Interviewer: The target is a DUF3168 domain-containing protein from Hyphomicrobiales.

Target sequence: MVEMSEPSLAAQAAIRAVLVASGSVTSLVPAGNILDRNSRPEVTPLIIVGDGYTVDASAQCIEAWEVYSDIHVWTKEPGLAQCKTIAGAVQRALRGLDVEAQGYSLSIMAQDCRYFRDPDGEHAHAVVSVTLFAEEL

Starting minibinder: SDELYDAYWALWDEFYEVMRNAGSTRSLEIVERLKEEYRARLEADDGLSPAEREFYLEVIDFLEDFEERLEEFIERRERRR

Modelled complex:
């Protein structure tokens, strides 16, 4: 097979797979609430593994990409405590990411996280920004 | 309120679509448009509560940080070409 998956698609699938496999994450967020498509947070807690964009990082002998993706956590709560707990579990689950998937070797380069309160005070929201290195196998 | 929550959700739904299609100078233009849209809502001064004002400022600040991240990725891409 000479067809290559798009590297952001491979990264999204790998991120979701790692989160679903993490007992620390799934003890806080049911696996059925870890989505790889956008959804309103009518059922919380909710994790959305966003799509991503790619930057060519190839060298002469290596076809590689950097993938920039966001992971969204939604909770319904008066503060940020549960949202921060879940985002922490997400970040810990991803810290050691080093997998082969869909024609790529994928590893974490960087992570960052940011929190929001919606204006009605009902939802907490975290955005976990990740950068992955995707090398063609 | 339901209207404000719907606007907040619509922002993140649109951002998700930006990420799906981003990776170029076009994505910077879309982020700048979103920033201007949120600045306009803030400046309309239609009796925003302190919580609503803080929310718009946080979204703008996030979009500014995201724009910085995109510029860095685009610059790195151009150096590798």

Designer: All structures and outcomes here are computed predictions about the interface, not measurements.

Interviewer: What does F62L+R77E do to the starting binder?

Designer: It underperforms in silico, so the starting design remains the parent. Binder F62 lies against target R114, F116 and V127, and binder R77 against target V55. The variant cannot be placed reliably on the target, so its contacts are unknown, and neither replacement can be singled out.

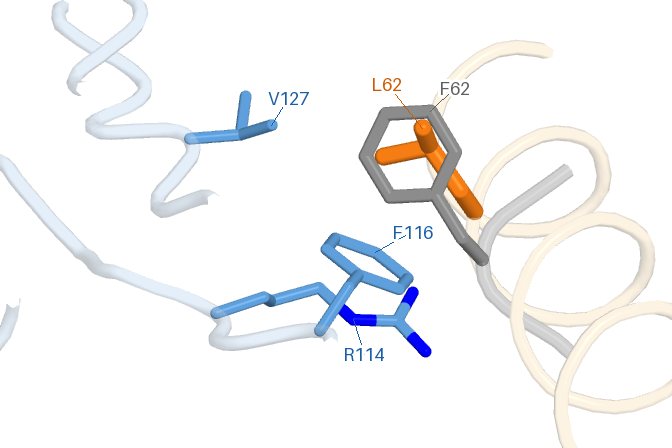
Binder F62L with target R114, F116 and V127; close-ups show the old side chain gray, the new one orange and target residues blue. Only one of the repeated predictions is pictured each time, with dashes for its possible hydrogen bonds; some don't hold up in repeat predictions, and the text doesn't count them.

Interviewer: And R77M+R80V?

Designer: That is predicted to be neutral and is not kept. Binder R77 and R80 touch target V55 and A57 respectively, whereas neither new side chain holds a steady contact. Those arginine contacts appear to contribute little.

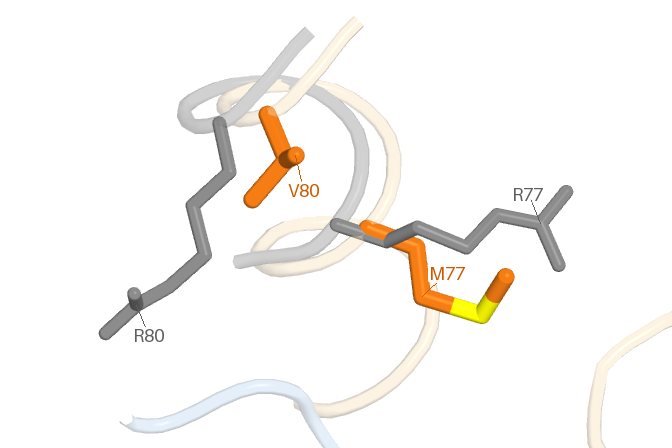
Binder R77M and R80V, with the old binder laid onto the new pose and no target residue close enough to draw.

Interviewer: How does W9Y fare?

Designer: It comes out about level, and the parent stays. Binder W9 rests against target N38, S39, R40, P41 and W74. The smaller tyrosine gives up N38 and W74 but hydrogen-bonds to the backbone of S39 and R40, which may be an even trade.

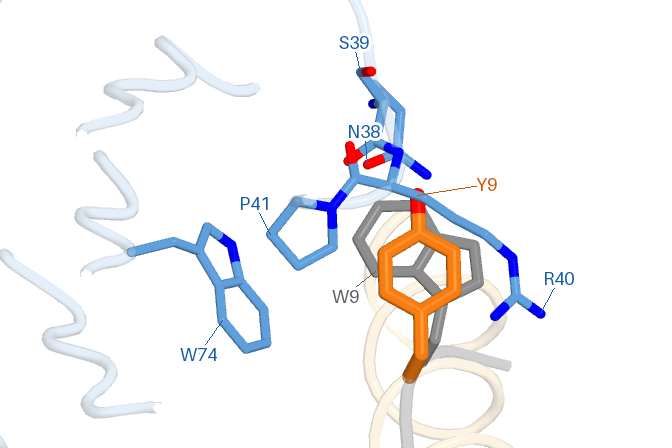
Binder W9Y with target N38, S39, R40, P41 and W74.

Interviewer: What about W12S+R80W?

Designer: It falls far behind in the prediction and is dropped. In the binder's first helix, W12 spans target H72, W74, F116, H125 and V127, while binder R80 reaches only target A57. The variant's placement is uncertain. Serine cannot cover that largely aromatic patch, which makes it the likelier cause, though it is not tested alone.

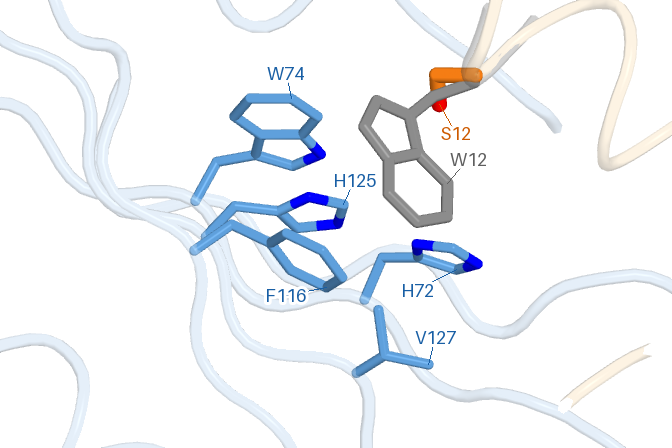
Binder W12S with target H72, W74, F116, H125 and V127.

Interviewer: What happens with E58D+R69K?

Designer: This variant outperforms the parent in silico and takes its place. In the third helix, binder D58 keeps the glutamate's contact with target F116. Binder K69 only grazes target Y53, losing the arginine's salt bridge to target D70 and hydrogen bonds to Y68 and S129. Binder Y8 picks up target P119, but the contacts do not readily explain the gain.

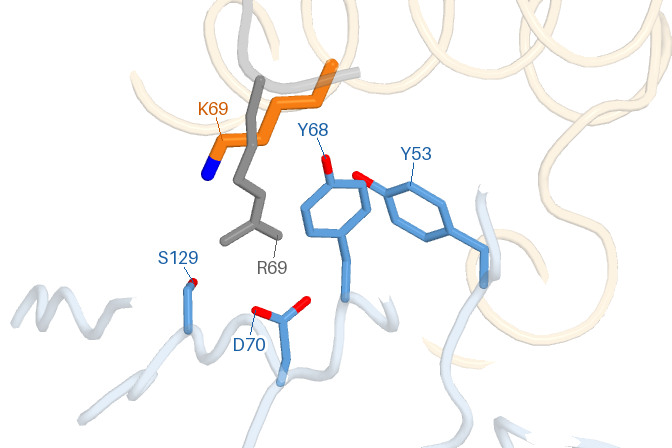
Binder R69K with target Y53, Y68, D70 and S129.

Interviewer: And W12F?

Designer: It is expected to hurt and is not kept. Phenylalanine still meets target H72, F116 and H125, but misses W74 and V127, which tryptophan reaches. The patch seems to need the larger ring system.

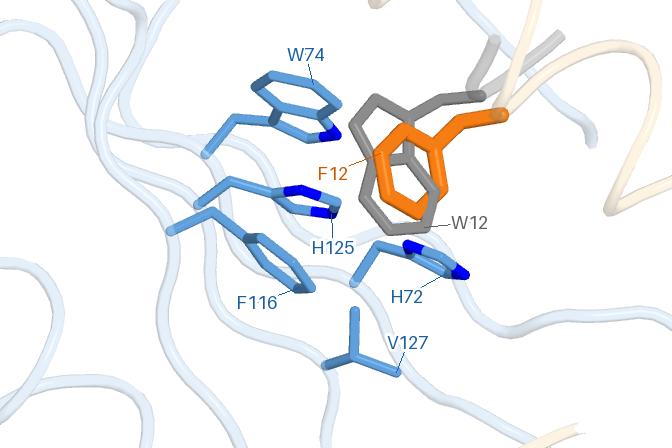
Binder W12F with target H72, W74, F116, H125 and V127.

Interviewer: How about W9Y+F73A?

Designer: The pair is predicted to be deleterious, so the parent stands. Binder Y9 again trades packing for backbone hydrogen bonds. Binder F73 covers target Y53, T54 and V55, whereas alanine touches only target Y68. Since W9Y alone is neutral on an earlier parent, I suspect the missing phenyl ring.

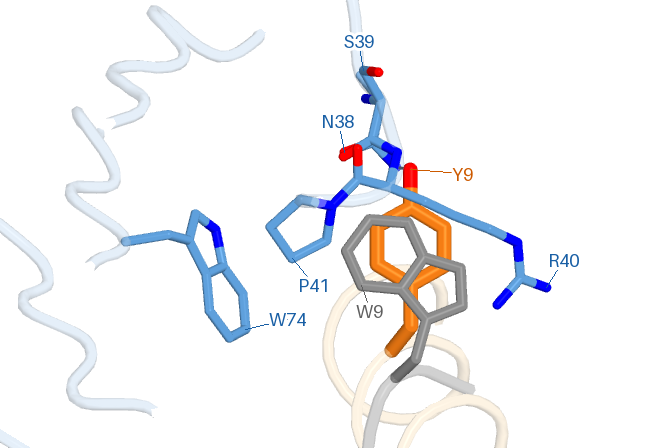
Binder W9Y with target N38, S39, R40, P41 and W74.

Interviewer: What does L4H+Y16I give?

Designer: It underperforms in silico and is set aside. Binder L4 leans on target P119, while histidine merely brushes D118 and P119. Binder Y16 contacts target N38, G50 and D51, while isoleucine meets N38 and H72. Binder Y8 also loses target P119, so looser packing on that proline may contribute.

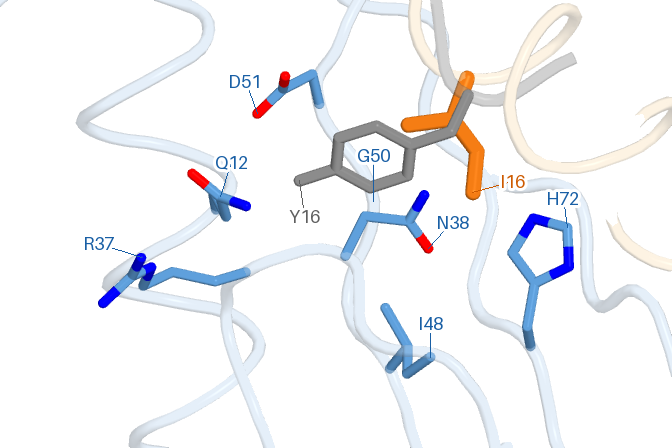
Binder Y16I with nearby target residues, including N38, G50, D51 and H72.

Interviewer: And M19R+D65F?

Designer: That comes out behind in the prediction and is dropped. Binder R19 keeps the methionine's contact with target Y53 and adds a salt bridge to target D70. However, binder D65's salt bridge to target R114 gives way to a phenylalanine that just skims target S129. The new charge pair may not repay the lost one.

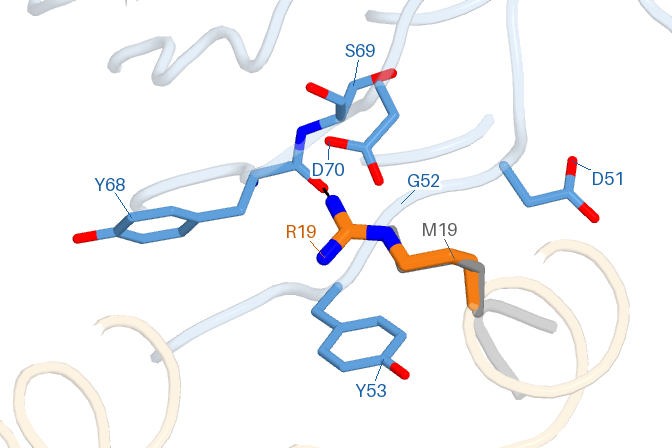
Binder M19R with target D51, G52, Y53, Y68, S69 and D70.

Interviewer: What about Y8P+F55W+F62Y?

Designer: Together they are predicted to be beneficial, and all are carried forward. Binder F62 contacts target R114, F116 and V127; tyrosine keeps R114, and its added hydroxyl suits a new hydrogen bond to target D70. Binder W55 sits on target P119, as the phenylalanine does. Binder P8 retains target D118 and P119 but loses W74 and the hydrogen bond to H125. The bond to D70 is a plausible contributor, but no replacement is isolated.

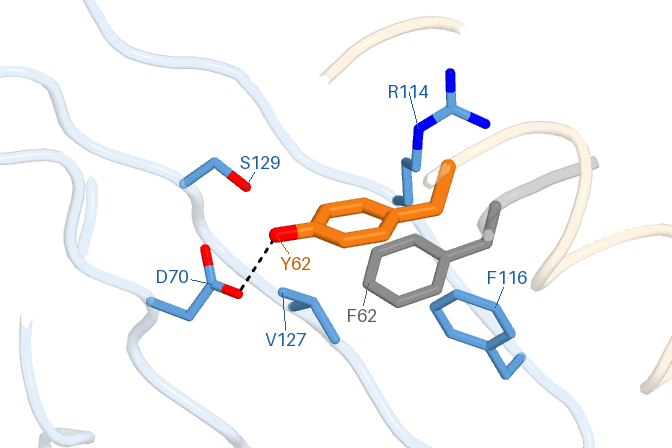
Binder F62Y with target D70, R114, F116, V127 and S129.

Interviewer: How does W9Y+M19E compare with this parent?

Designer: It underperforms badly in silico and is discarded. Binder Y9 keeps target R40 and P41 but exchanges W74 for S39. Binder residue 19 leaves target Y53 for G52, bringing a negative charge close to target D70. Repulsion between the carboxylates is a likely cost.

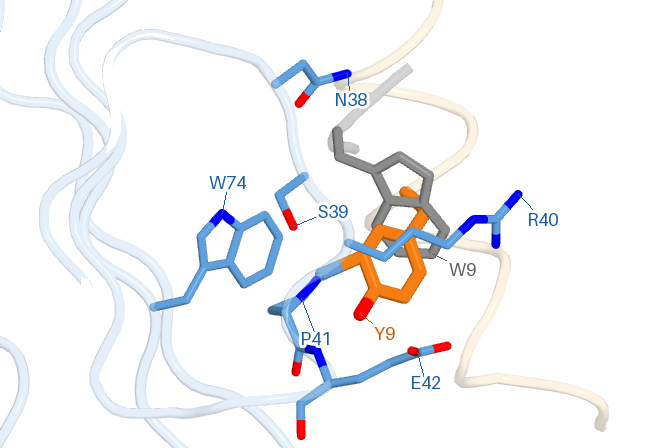
Binder W9Y with target N38, S39, R40, P41, E42 and W74.

Interviewer: And S27L?

Designer: It is expected to hurt greatly, so serine stays. In the second helix, binder S27 has no lasting target contact, and leucine only just reaches target Y53. The contacts do not account for so large a loss.

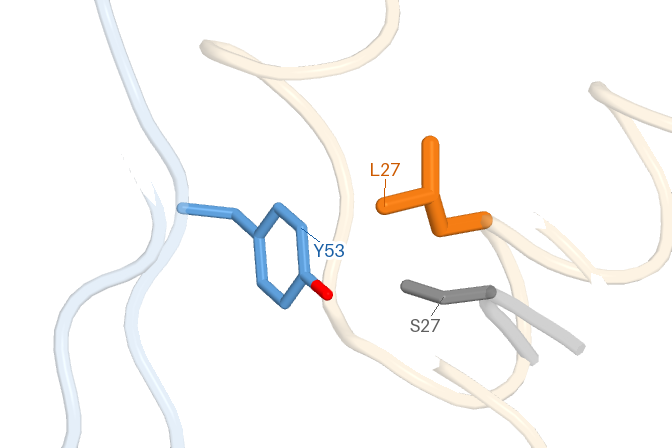
Binder S27L with target Y53.

Interviewer: What happens with W12F+S24L?

Designer: The prediction puts it behind, and the parent is unchanged. Binder F12 holds target H72, F116 and H125 but lets go of V127. Binder L24 reaches target Y53, where serine makes no steady contact. W12F's earlier result points to the smaller ring as the problem.

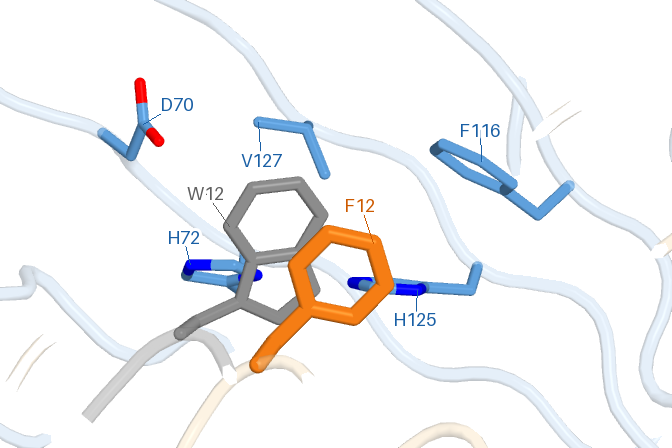
Binder W12F with target D70, H72, F116, H125 and V127.

Interviewer: How about W9Y+Y16E+M19E?

Designer: This is predicted to be deleterious and is not kept. Binder Y9 preserves the contacts with target R40, P41 and W74. In the parent, binder Y16 grazes target D51 and binder M19 touches target Y53. Both glutamates instead sit near target D51, with E19 also near target D70, again suggesting charge repulsion.

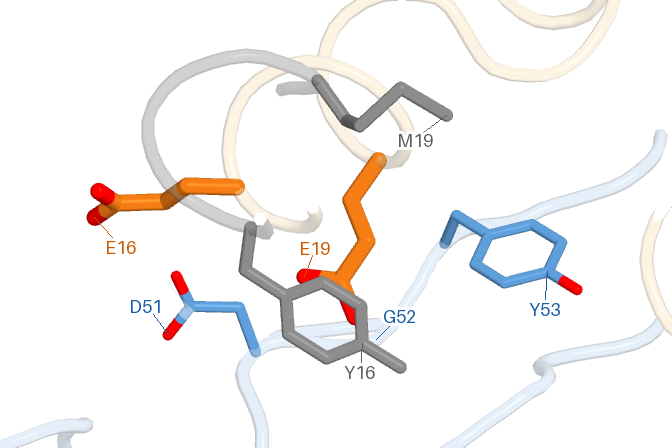
Binder Y16E and M19E with target D51, G52 and Y53, the old binder laid onto the new pose.

Interviewer: And W9Y+F66K?

Designer: It comes out far behind in the prediction and is dropped. Binder Y9 keeps the tryptophan's partners. Binder residue 66 swaps packing against target Y53 and Y68 for a salt bridge to D70 and a hydrogen bond to S129. Elsewhere, binder P8 loses target D118 and P119, and binder W12 loses target V127. The lost packing may outweigh the polar gains in this combination.

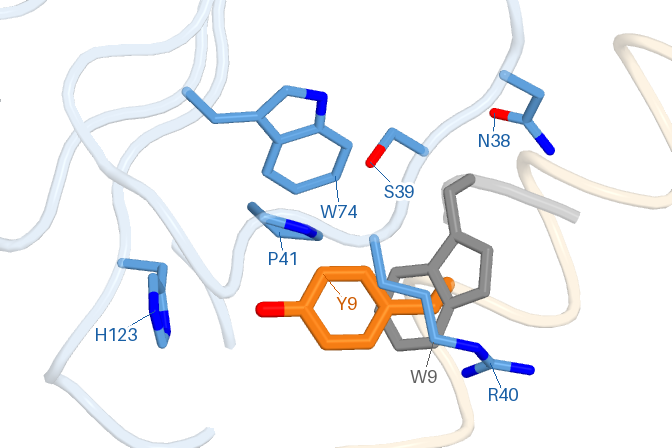
Binder W9Y with target N38, S39, R40, P41, W74 and H123.

Interviewer: What does S24L do alone?

Designer: It is expected to help, and this variant becomes the parent. Serine has no steady partner here, while leucine lays a nonpolar side chain against target Y53. Binder W9 also gains target S39. This supports blaming W12F for the result of W12F+S24L.

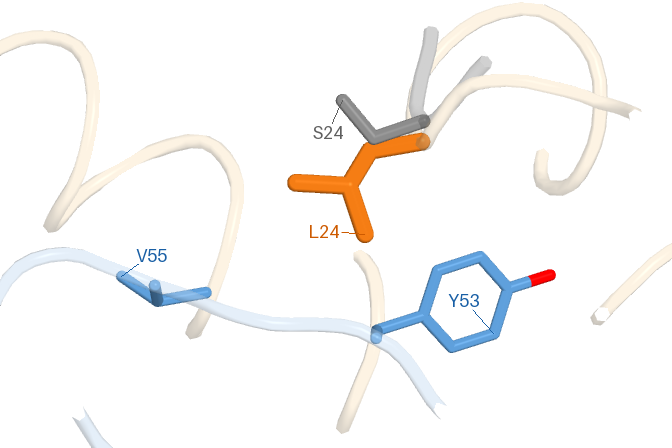
Binder S24L with target Y53 and V55, the old binder laid onto the new pose.

Interviewer: What about Y16T+F66K?

Designer: The pair outperforms the parent in silico, and both are carried forward. Binder Y16 lies against target R37 and N38, while the smaller threonine lightly brushes N38, G50 and H72. Binder K66 gives up the phenylalanine's contacts with target Y53 and Y68 to form salt bridges with both D51 and D70. Binder D13 adds a backbone hydrogen bond to target N38, and binder R20 meets target R37. Lysine suits that acidic pair, but given W9Y+F66K, any benefit seems to depend on the surrounding residues.

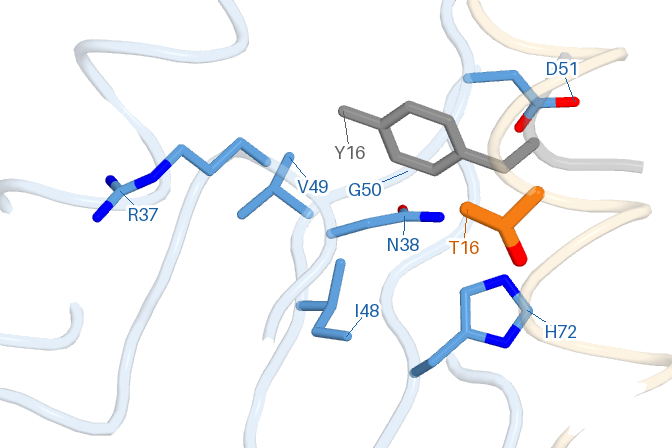
Binder Y16T with nearby target residues, including R37, N38, G50, D51 and H72.

Interviewer: How does W12F+D13R+M19E fare?

Designer: It is predicted to be deleterious, so the parent stays. Binder F12 keeps target F116 and H125 but loses H72 and W74. Binder R13 abandons the aspartate's hydrogen bonds to target N38, bonding to the P41 backbone and touching W74 instead. Binder residue 19 moves from target D51 to hydrogen bonds with Y53. No like-charge contact appears this time, so the losses at binder positions 12 and 13 may matter more.

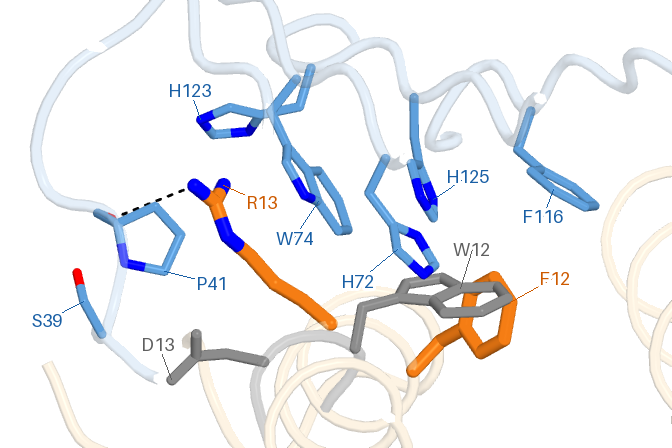
Binder W12F and D13R with nearby target residues, including P41, H72, W74, F116 and H125.

Interviewer: And W9Y+I30L?

Designer: It underperforms by a wide margin in silico and is not kept. Binder Y9 holds target P41 and W74 but loses R40, and binder R20 loses target R37. Neither isoleucine nor leucine at binder position 30 steadily touches the target. These modest changes leave the size of the drop unexplained.

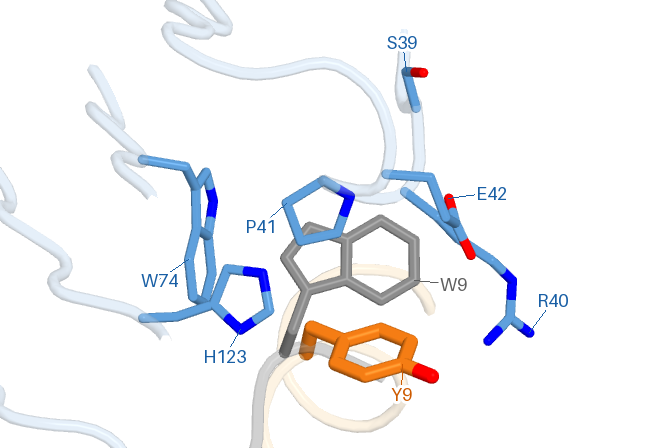
Binder W9Y with target S39, R40, P41, E42, W74 and H123.

Interviewer: Which design is best overall?

Designer: The one carrying Y8P+Y16T+S24L+F55W+E58D+F62Y+F66K+R69K. It comes out far ahead of the start in the prediction, with a confidently modelled interface.

Final sequence: SDELYDAPWALWDEFTEVMRNAGLTRSLEIVERLKEEYRARLEADDGLSPAEREWYLDVIDYLEDKEEKLEEFIERRERRR

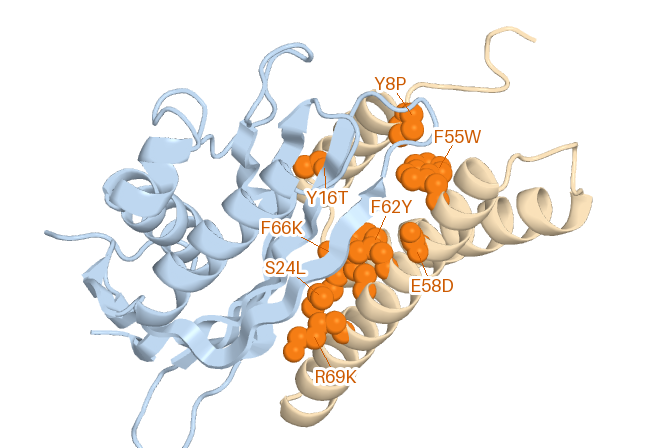
The whole final complex, target pale blue and binder pale orange, with side chains that differ from the start as orange spheres.

Interviewer: What does this target want from a binder?

Designer: The predictions favor broad aromatic packing with matched charges alongside. The clearest preference is tryptophan at binder position 12, covering target H72, W74, F116 and H125. Tryptophan is also the safer choice at position 9, against target R40, P41 and W74: tyrosine is neutral alone, but every combination containing it falls behind.

Around target Y53, the models favor leucine at binder position 24 and probably a large ring at 73. Binder P8 and W55 cover target P119. Among the polar contacts, binder D13 bonds to target N38, binder D65 pairs with target R114, and binder Y62 bonds to target D70. Binder K66 bridges target D51 and D70, though it comes out ahead only in a design that also has T16, L24 and W9.

The predictions argue against shrinking binder W12, putting leucine at 27, or placing glutamate at 16 or 19 near the target's acidic pair. Variants containing F62L, D65F, F73A or D13R also fall behind, although none of those replacements is tested alone.